# Nanobody replacements against a Cloacibacterium HNH nuclease domain-containing protein

Target, the HNH nuclease domain-containing protein: MMKEFRYHPEIEGLKINEDGSEIFLNDQRVEIVERPDKFKHIYYKNKIVSISRLILECWVGMPPEPKLIAKHKDLDQSNFHYTNLEWGTRGGNPQFPTKLTKEQELEIIEKYKSGVSLNKLHQEYSIAVTTVKKVIKRYENR

Starting nanobody binder, numbered sequentially along its chain: QVQLVESGGGLVQPGRSLRLSCAASGYTVSRYLMAWYRQAPGKQRELVASIFIDGDTRYADSVKGRFTISRDNGKNTVYLQMNSLKPEDTAVYYCNVGQNSYWGQGTQVTVSS

Computed backbone of the complex, before any changes:
């Protein structure tokens, strides 16, 4: 399969593919460094540059506000595909304006009781982990 | 401050068309990946259409050939033209700028006879 690359808007000649597995600067491959804590980065002009930020900057655009950081949407820190990354504030889960039906709430509760993790439920229903916790807490407090 | 205002939803009969609008303030829409998502009752929110900075577009398989995403840089607005609407297109539609974690209230589209 052909890999699509997009260029960085401010770092001339820098391009990265959809999941950040390959980076080129002026058509030369740039090595990706992974730290023991699994943080991935490159060196550019003696600065550490985060892979997740580079993916967003190339595929999505520069951060809309200066304080935003690159976050993983589904809390899966191994999934670097640009569709799983977002510009967000430090701390909390991604915010989704969602409204669950009563049927969906009951499904979440049944799956939770059967052992499905909060992270899987968050992903399956495309809602924040805090929303999943609220649904479960409301059930447990009835 | 990012503010996204979705509009253009409504109740329509199958086979009809609607055009959704997303007016952005605080952001220049041509500088970001812009996307439409939707969430139907009982379903997960799903990506419907994207328009990249260079104008390239991508669509979910369920809407290819029927929906068109576009933007008007002069009005700082993104559109979703929805043709040949089906009952399964019934959902709240949301606009998103730059893969931002912030979401508006969306606009309801209901396709029913």
């Amino acid at each position: 399969m052909m890999k699509e690359f997009r260029y960085h808007p401010e770092i001339e000649g820098l391009k990265i593919n959809e999941d950040g597995s390959e980076i080129f600067l002026n058509d030369q491959r740039v090595e990706i460094v992974e730290r023991p804590d699994k943080f991935k980065h490159i060196y550019y002009k003696n600065k550490i540059v985060s892979i997740s930020r580079l993916i967003l900057e190339c595929w999505v655009g520069m951060p809309p506000e200066p304080k935003l950081i690159a976050k993983h949407k589904d809390l899966d820190q191994s999934n670097f595909h640009y569709t799983n990354l977002e510009w967000g504030t430090r701390g909390g889960n991604p915010q989704f304006p969602t409204k669950l039906t009563k049927e969906q709430e009951l499904e979440i509760i049944e799956k939770y009781k059967s052992g499905v993790s909060l992270n899987k439920l968050h992903q399956e229903y495309s809602i924040a982990v805090t929303t999943v916790k609220k649904v479960i807490k409301r059930y447990e407090n009835r | 401050q990012v503010q996204l205002v979705e509009s253009g939803g409504g109740l329509v009969q199958p086979g009809r068309s609607l055009r959704l609008s997303c007016a952005a303030s605080g952001y220049t829409v041509s500088r970001y990946l812009m996307a439409w998502y939707r969430q139907a009752p009982g379903k997960q929110r799903e990506l419907v259409a994207s328009i990249f900075i260079d104008g390239d577009t991508r669509y979910a398989d369920s809407v290819k050939g029927r929906f068109t995403i576009s933007r008007d840089n002069g009005k700082n607005t993104v559109y979703l033209q929805m043709n040949s609407l089906k009952p399964e297109d019934t959902a709240v539609y949301y606009c998103n700028v730059g893969q931002n974690s912030y979401w508006g209230q969306g606009t309801q589209v209901t396709v029913s006879s």

All structures and effects on binding here are computed predictions, not measurements.

## Trial 1: Leu33Val and Arg58Lys

What do these replacements do to affinity for the target?

Prediction: They reduce it sharply.

In the starting binder, Leu33 (CDR1) lies against target Val60 and Tyr82, while Arg58 (CDR2) forms salt bridges with target Glu4 and Glu18. Although both replacements are conservative, the variant cannot be placed reliably.

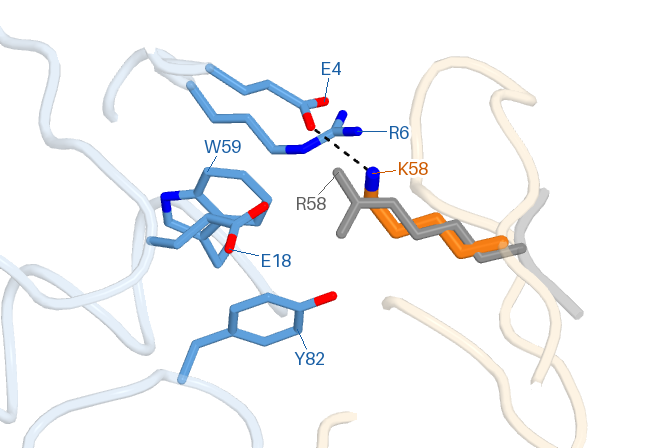
Arg58Lys, old side chain gray and new orange, with target residues including Glu4, Glu18 and Tyr82 in blue. In every panel, a dashed line is a polar contact in that particular model; the discussion ignores those that don't recur across predictions.

## Trial 2: Arg58Met and Gly98Trp

Is this variant a weaker or stronger partner?

Prediction: Much weaker, it appears.

Methionine removes the charge at binder position 58, and tryptophan adds bulk in CDR3, where Gly98 grazes target Val60 and Trp87. Crowding is plausible, but no dependable binding arrangement emerges to show it.

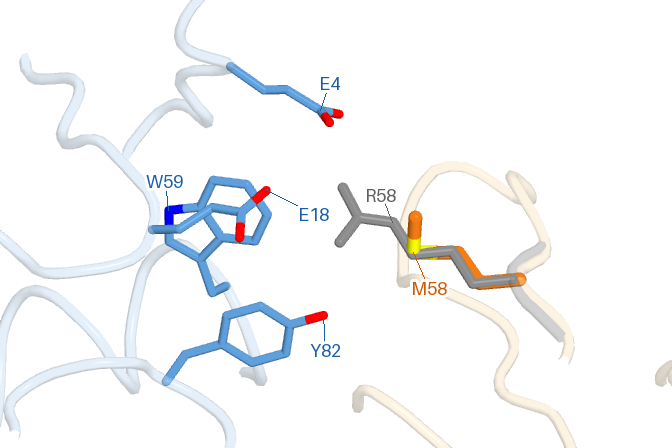
Arg58Met overlaid on the earlier pose, with target Glu4, Glu18 and Tyr82.

## Trial 3: Tyr102Phe

Does Tyr102Phe improve affinity?

Prediction: Yes, affinity improves.

Binder Tyr102 (CDR3) has no consistent partner, whereas phenylalanine rests against target Thr89. Dropping the hydroxyl may let the ring settle there, although binder Tyr32 loses target Gly61 and binder Leu33 loses target Tyr82. This variant becomes the current lead.

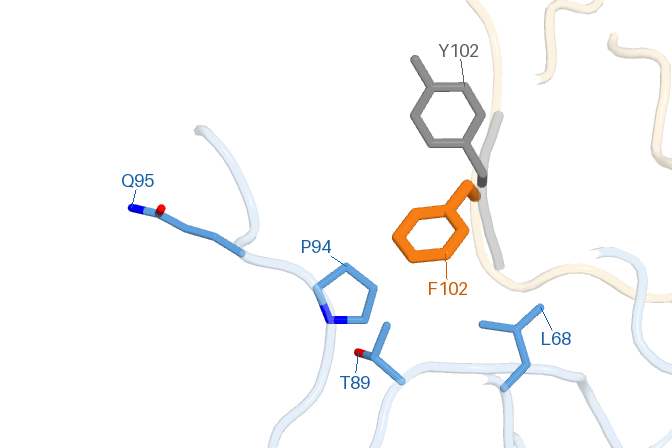
Tyr102Phe with target Leu68, Thr89, Pro94 and Gln95.

## Trial 4: Asp54Gly and Gly98Leu

If built, would this variant outbind the current lead?

Prediction: Probably not; it would fall far short.

Binder position 54 (CDR2) loses its salt bridge to target Arg6. Leu98 reaches target Lys73 and Tyr82, but the binder shifts and its Gln99 loses hydrogen bonds to the target backbone at Tyr82 and Leu85. Either replacement could be responsible.

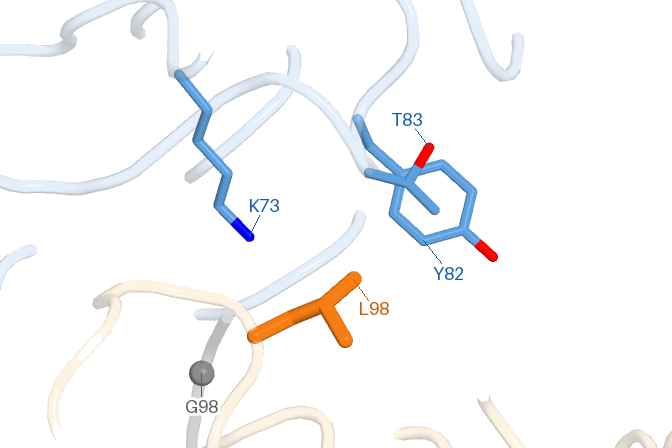
Gly98Leu with target Lys73, Tyr82 and Thr83, the old binder overlaid on the new pose.

## Trial 5: Phe52Trp

What does Phe52Trp do to affinity?

Prediction: It reduces it greatly.

Binder Phe52 (CDR2) nestles against target Arg6, Trp59 and Tyr82. Tryptophan keeps these partners and adds a hydrogen bond to the target's Trp59 backbone, so the contacts do not explain the loss.

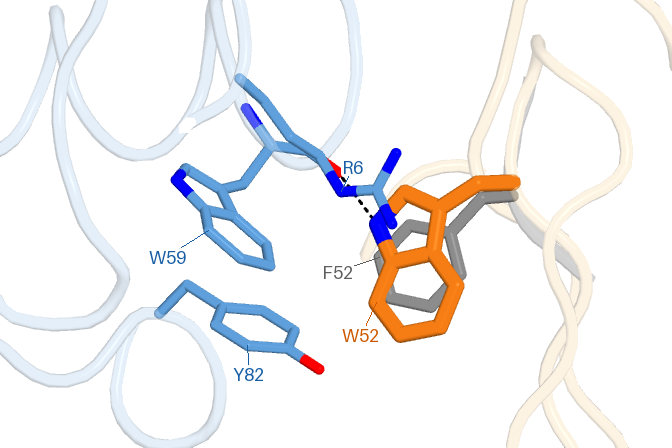
Phe52Trp with target Arg6, Trp59 and Tyr82.

## Trial 6: Gly26Val and Ser101Gly

Does this pair make a weaker or stronger partner?

Prediction: Stronger, it appears.

Binder position 26 (CDR1) has no lasting contact either way. In CDR3, position 101 gives up target Glu86 and Trp87, but the binder repositions: its Tyr32 hydrogen-bonds to the target's Met62 backbone and its Leu33 regains target Tyr82. Glycine's flexibility might permit this, though neither replacement is tested alone. Both join the current lead.

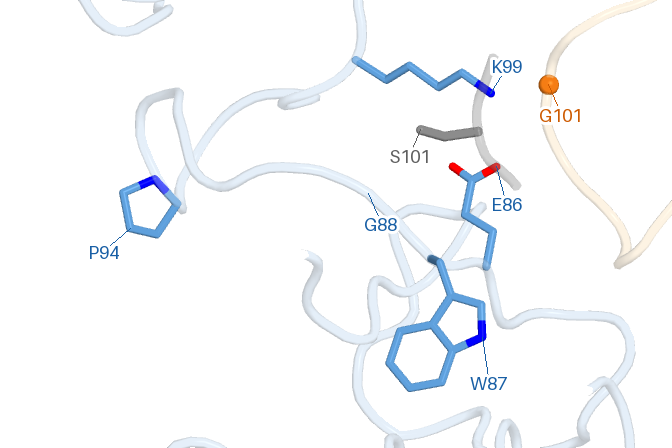
Ser101Gly with target Glu86, Trp87 and Gly88.

## Trial 7: Ile53Thr and Asp54Gly

Do these replacements improve affinity?

Prediction: No, affinity drops steeply.

In CDR2, binder Ile53 only brushes target Val60 and Gly61, while Asp54 pairs with target Arg6. The variant's placement is uncertain. Losing that charge pair is a suspect, as in trial 4.

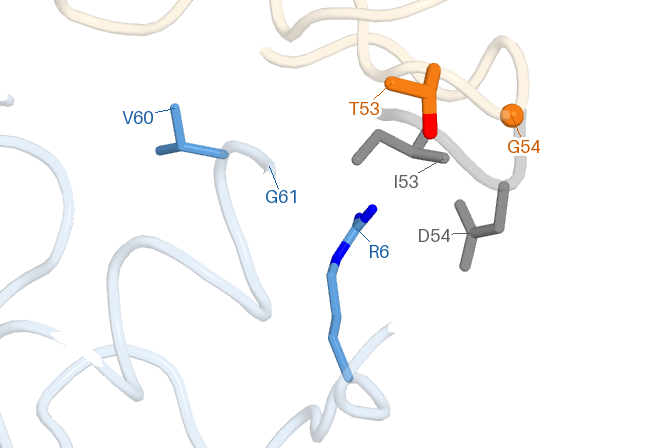
Ile53Thr and Asp54Gly with target Arg6, Val60 and Gly61.

## Trial 8: Tyr27Leu and Gly98Ala

Would this variant beat the current lead at binding?

Prediction: Probably not; they would be about even.

Binder Tyr27 (CDR1) leans on target Pro64. In the shifted variant, Leu27 and Ala98 meet target Phe96, perhaps trading one hydrophobic patch for another. Neither replacement is kept.

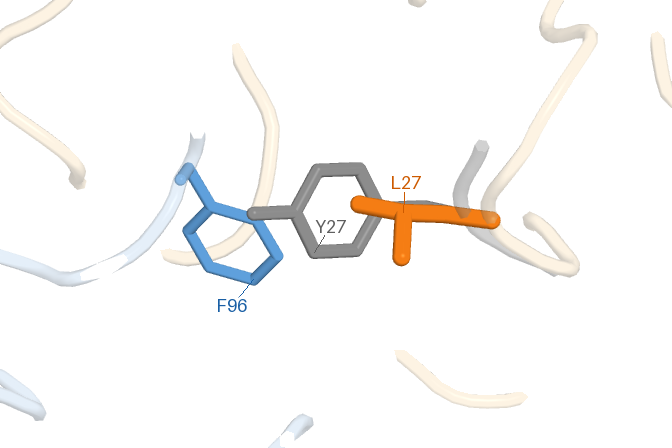
Tyr27Leu with target Phe96, the old binder overlaid on the new pose.

## Trial 9: Tyr32Glu

How does Tyr32Glu affect affinity?

Prediction: It reduces it severely.

Binder Tyr32 (CDR1) covers target Gly61 and hydrogen-bonds to the target's Met62 backbone. Glutamate, charged and lacking a ring, probably suits this loop poorly, and no convincing complex results.

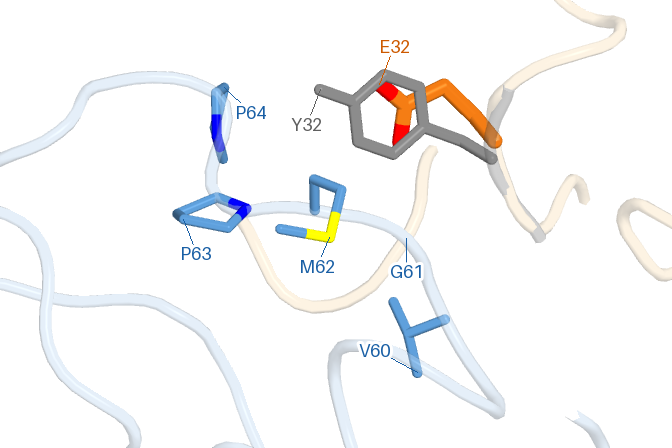
Tyr32Glu overlaid on the earlier pose, with target Val60 through Pro64.

## Trial 10: Phe52Tyr and Arg58Tyr

Is this variant a weaker or stronger partner?

Prediction: Far weaker, it seems.

Binder position 52 gains a hydroxyl near target Trp59 and Tyr82, while position 58 loses the charge that pairs with target Glu4 and Glu18. Without a reliable structure, the cause remains open.

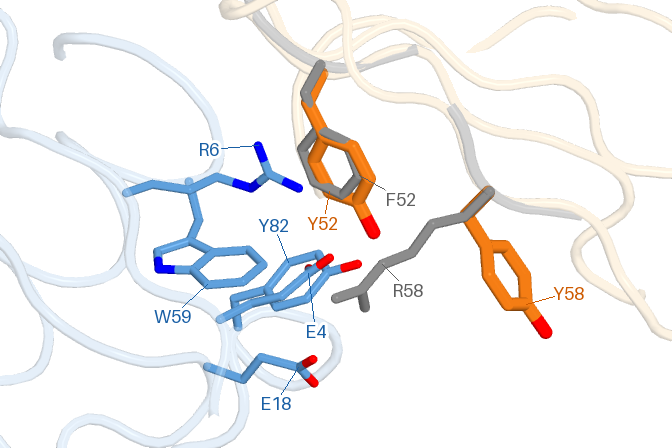
Phe52Tyr and Arg58Tyr overlaid on the earlier pose, with target Glu4, Glu18, Trp59 and Tyr82.

## Trial 11: Tyr27Ile and Tyr32Asp

Does this pair improve affinity?

Prediction: No, affinity falls a long way.

The binder loses the CDR1 rings lining the target loop from Gly61 to Pro64 and finds no clear position. Together with trial 9, this suggests that an acid is unwelcome at binder position 32, though isoleucine may contribute.

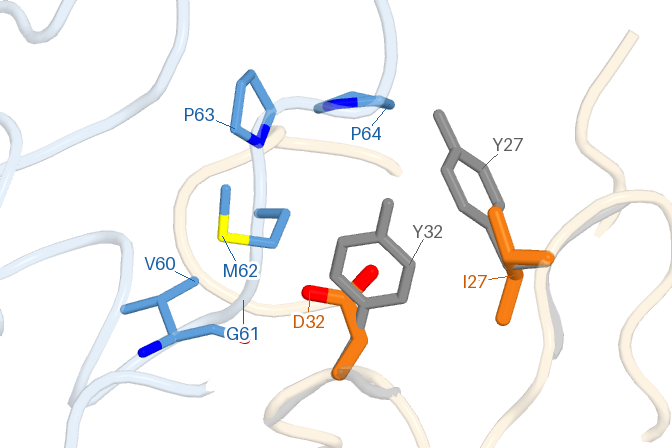
Tyr27Ile and Tyr32Asp overlaid on the earlier pose, with target Val60 through Pro64.

## Trial 12: Arg58Pro and Gln99Asn

If made, would this variant outbind the current lead?

Prediction: Most likely, yes.

Binder Pro58 touches target Met2, giving up arginine's salt bridges but also its likely repulsion from target Arg6. In CDR3, the shorter Asn99 keeps hydrogen bonds to target Tyr82 and Leu85, and its backbone bonds to target Lys73.

As the binder shifts, its Phe52 reaches target Met2, its Asp54 and Asp56 engage target Lys3, and Asp56 escapes the like charge of target Glu4. Better charge matching may explain the gain. Both replacements enter the current lead.

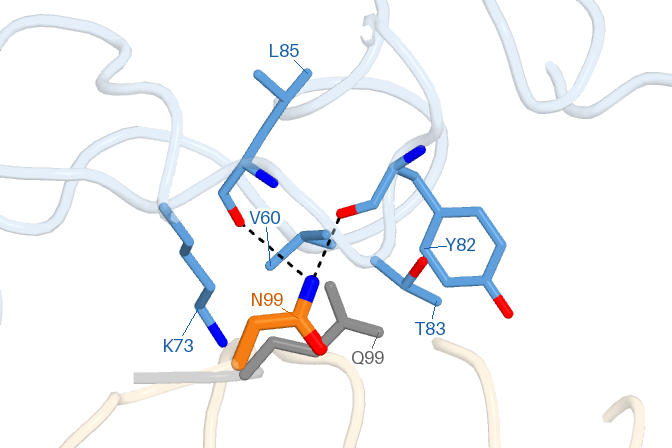
Gln99Asn with target Lys73, Tyr82 and Leu85, the old binder overlaid on the new pose.

## Trial 13: Asp54Tyr and Asp56Glu

What do these replacements do to affinity?

Prediction: They reduce it substantially.

Binder Tyr54 merely skims target Tyr7, forfeiting salt bridges with target Lys3 and Arg6. Glu56 still pairs with target Arg6 but loses the Lys3 backbone, and the binder slips off target Met2. Short acids seem better suited here.

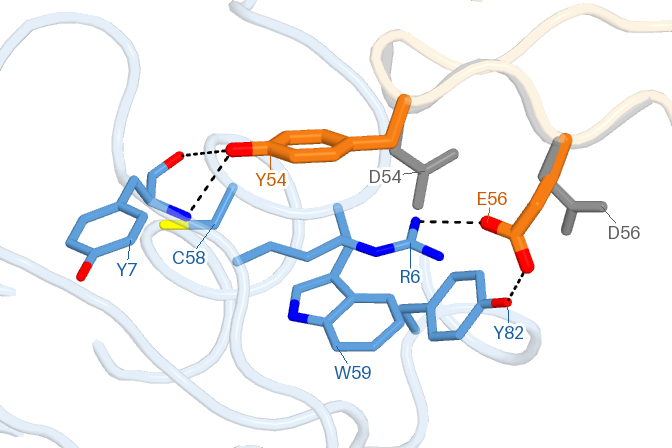
Asp54Tyr and Asp56Glu with target Arg6 and Tyr7, the old binder overlaid on the new pose.

## Trial 14: Phe52Tyr and Asp54Asn

Does this pair make a weaker or stronger partner?

Prediction: Much weaker, apparently.

Asparagine resembles binder Asp54 in shape but cannot form its salt bridges with target Lys3 and Arg6. Tyrosine adds polarity where Phe52 meets target Met2, Trp59 and Tyr82. Either might explain why no trustworthy complex emerges.

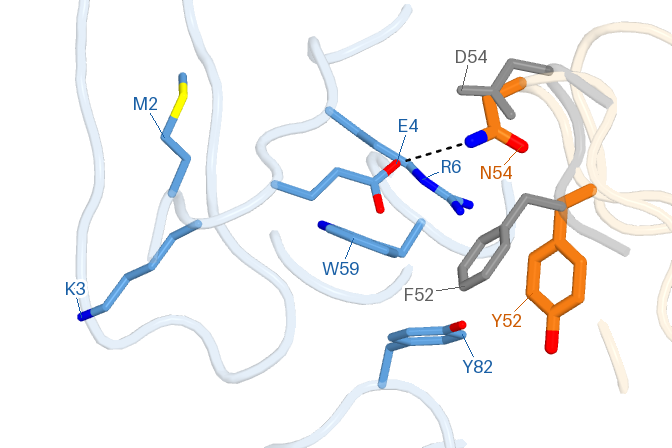
Phe52Tyr and Asp54Asn with target Met2, Lys3, Arg6, Trp59 and Tyr82.

## Trial 15: Gly98Leu

Does Gly98Leu alone improve affinity?

Prediction: No, affinity drops sharply.

Binder Gly98 lightly contacts target Val60 and Glu86, and with leucine the binder's placement becomes unreliable. Since alanine is tolerated in trial 8, the likely problem is bulk.

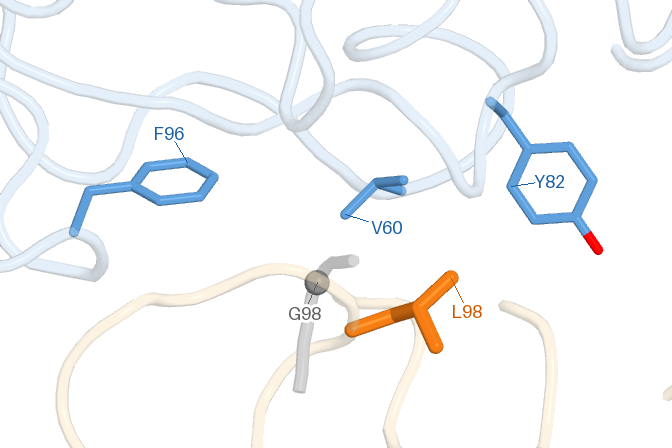
Gly98Leu with target Val60, Tyr82 and Phe96.

## Trial 16: Tyr27Met

Would Tyr27Met beat the current lead at binding?

Prediction: Probably not; it would fall short.

Methionine loses binder Tyr27's contact with target Pro64 and, unlike leucine in trial 8, finds no substitute. The binder moves, and CDR2 loses contacts with target Met2 and Lys3, suggesting that the ring helps set its orientation.

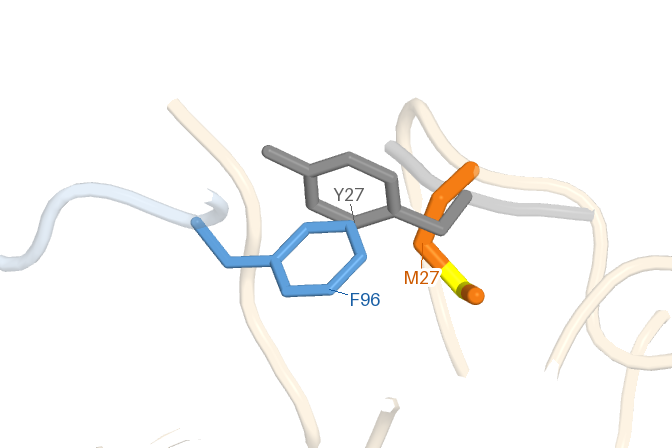
Tyr27Met with target Phe96, the old binder overlaid on the new pose.

## Gly26Val, Arg58Pro, Gln99Asn, Ser101Gly and Tyr102Phe together

The best design, reached in trial 12, has a confidently modelled interface and is predicted to bind far better than the start.

Its sequence: QVQLVESGGGLVQPGRSLRLSCAASVYTVSRYLMAWYRQAPGKQRELVASIFIDGDTPYADSVKGRFTISRDNGKNTVYLQMNSLKPEDTAVYYCNVGNNGFWGQGTQVTVSS

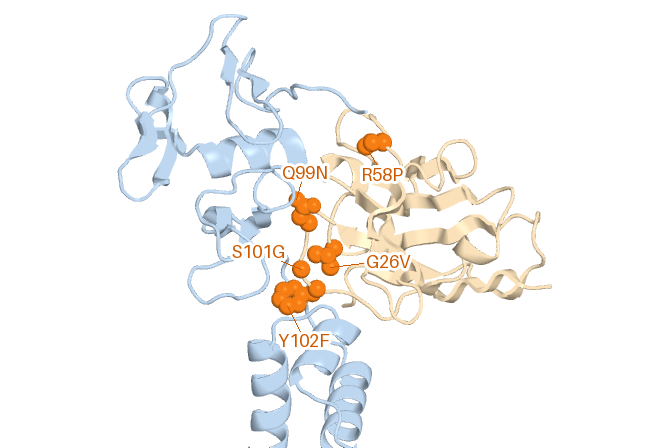
The final complex, target pale blue and binder pale orange, with side chains that differ from the start as orange spheres.

The predictions favor aromatic rings at binder positions 27 and 32, with leucine at 33, along target Val60 through Pro64. In CDR2, they favor phenylalanine at 52 against target Met2, Arg6, Trp59 and Tyr82, and aspartates at 54 and 56 facing target Lys3 and Arg6. Binder Pro58 is favored jointly with Asn99, whose amide bonds to the target backbone. Phenylalanine at binder position 102 helps by itself, while Gly101 is supported only alongside Val26.

The predictions argue against bulk at binder position 98, tryptophan at 52, an acid at 32 and methionine at 27. On evidence from paired replacements only, they also discourage tyrosine at 52 and removing the charge at 54.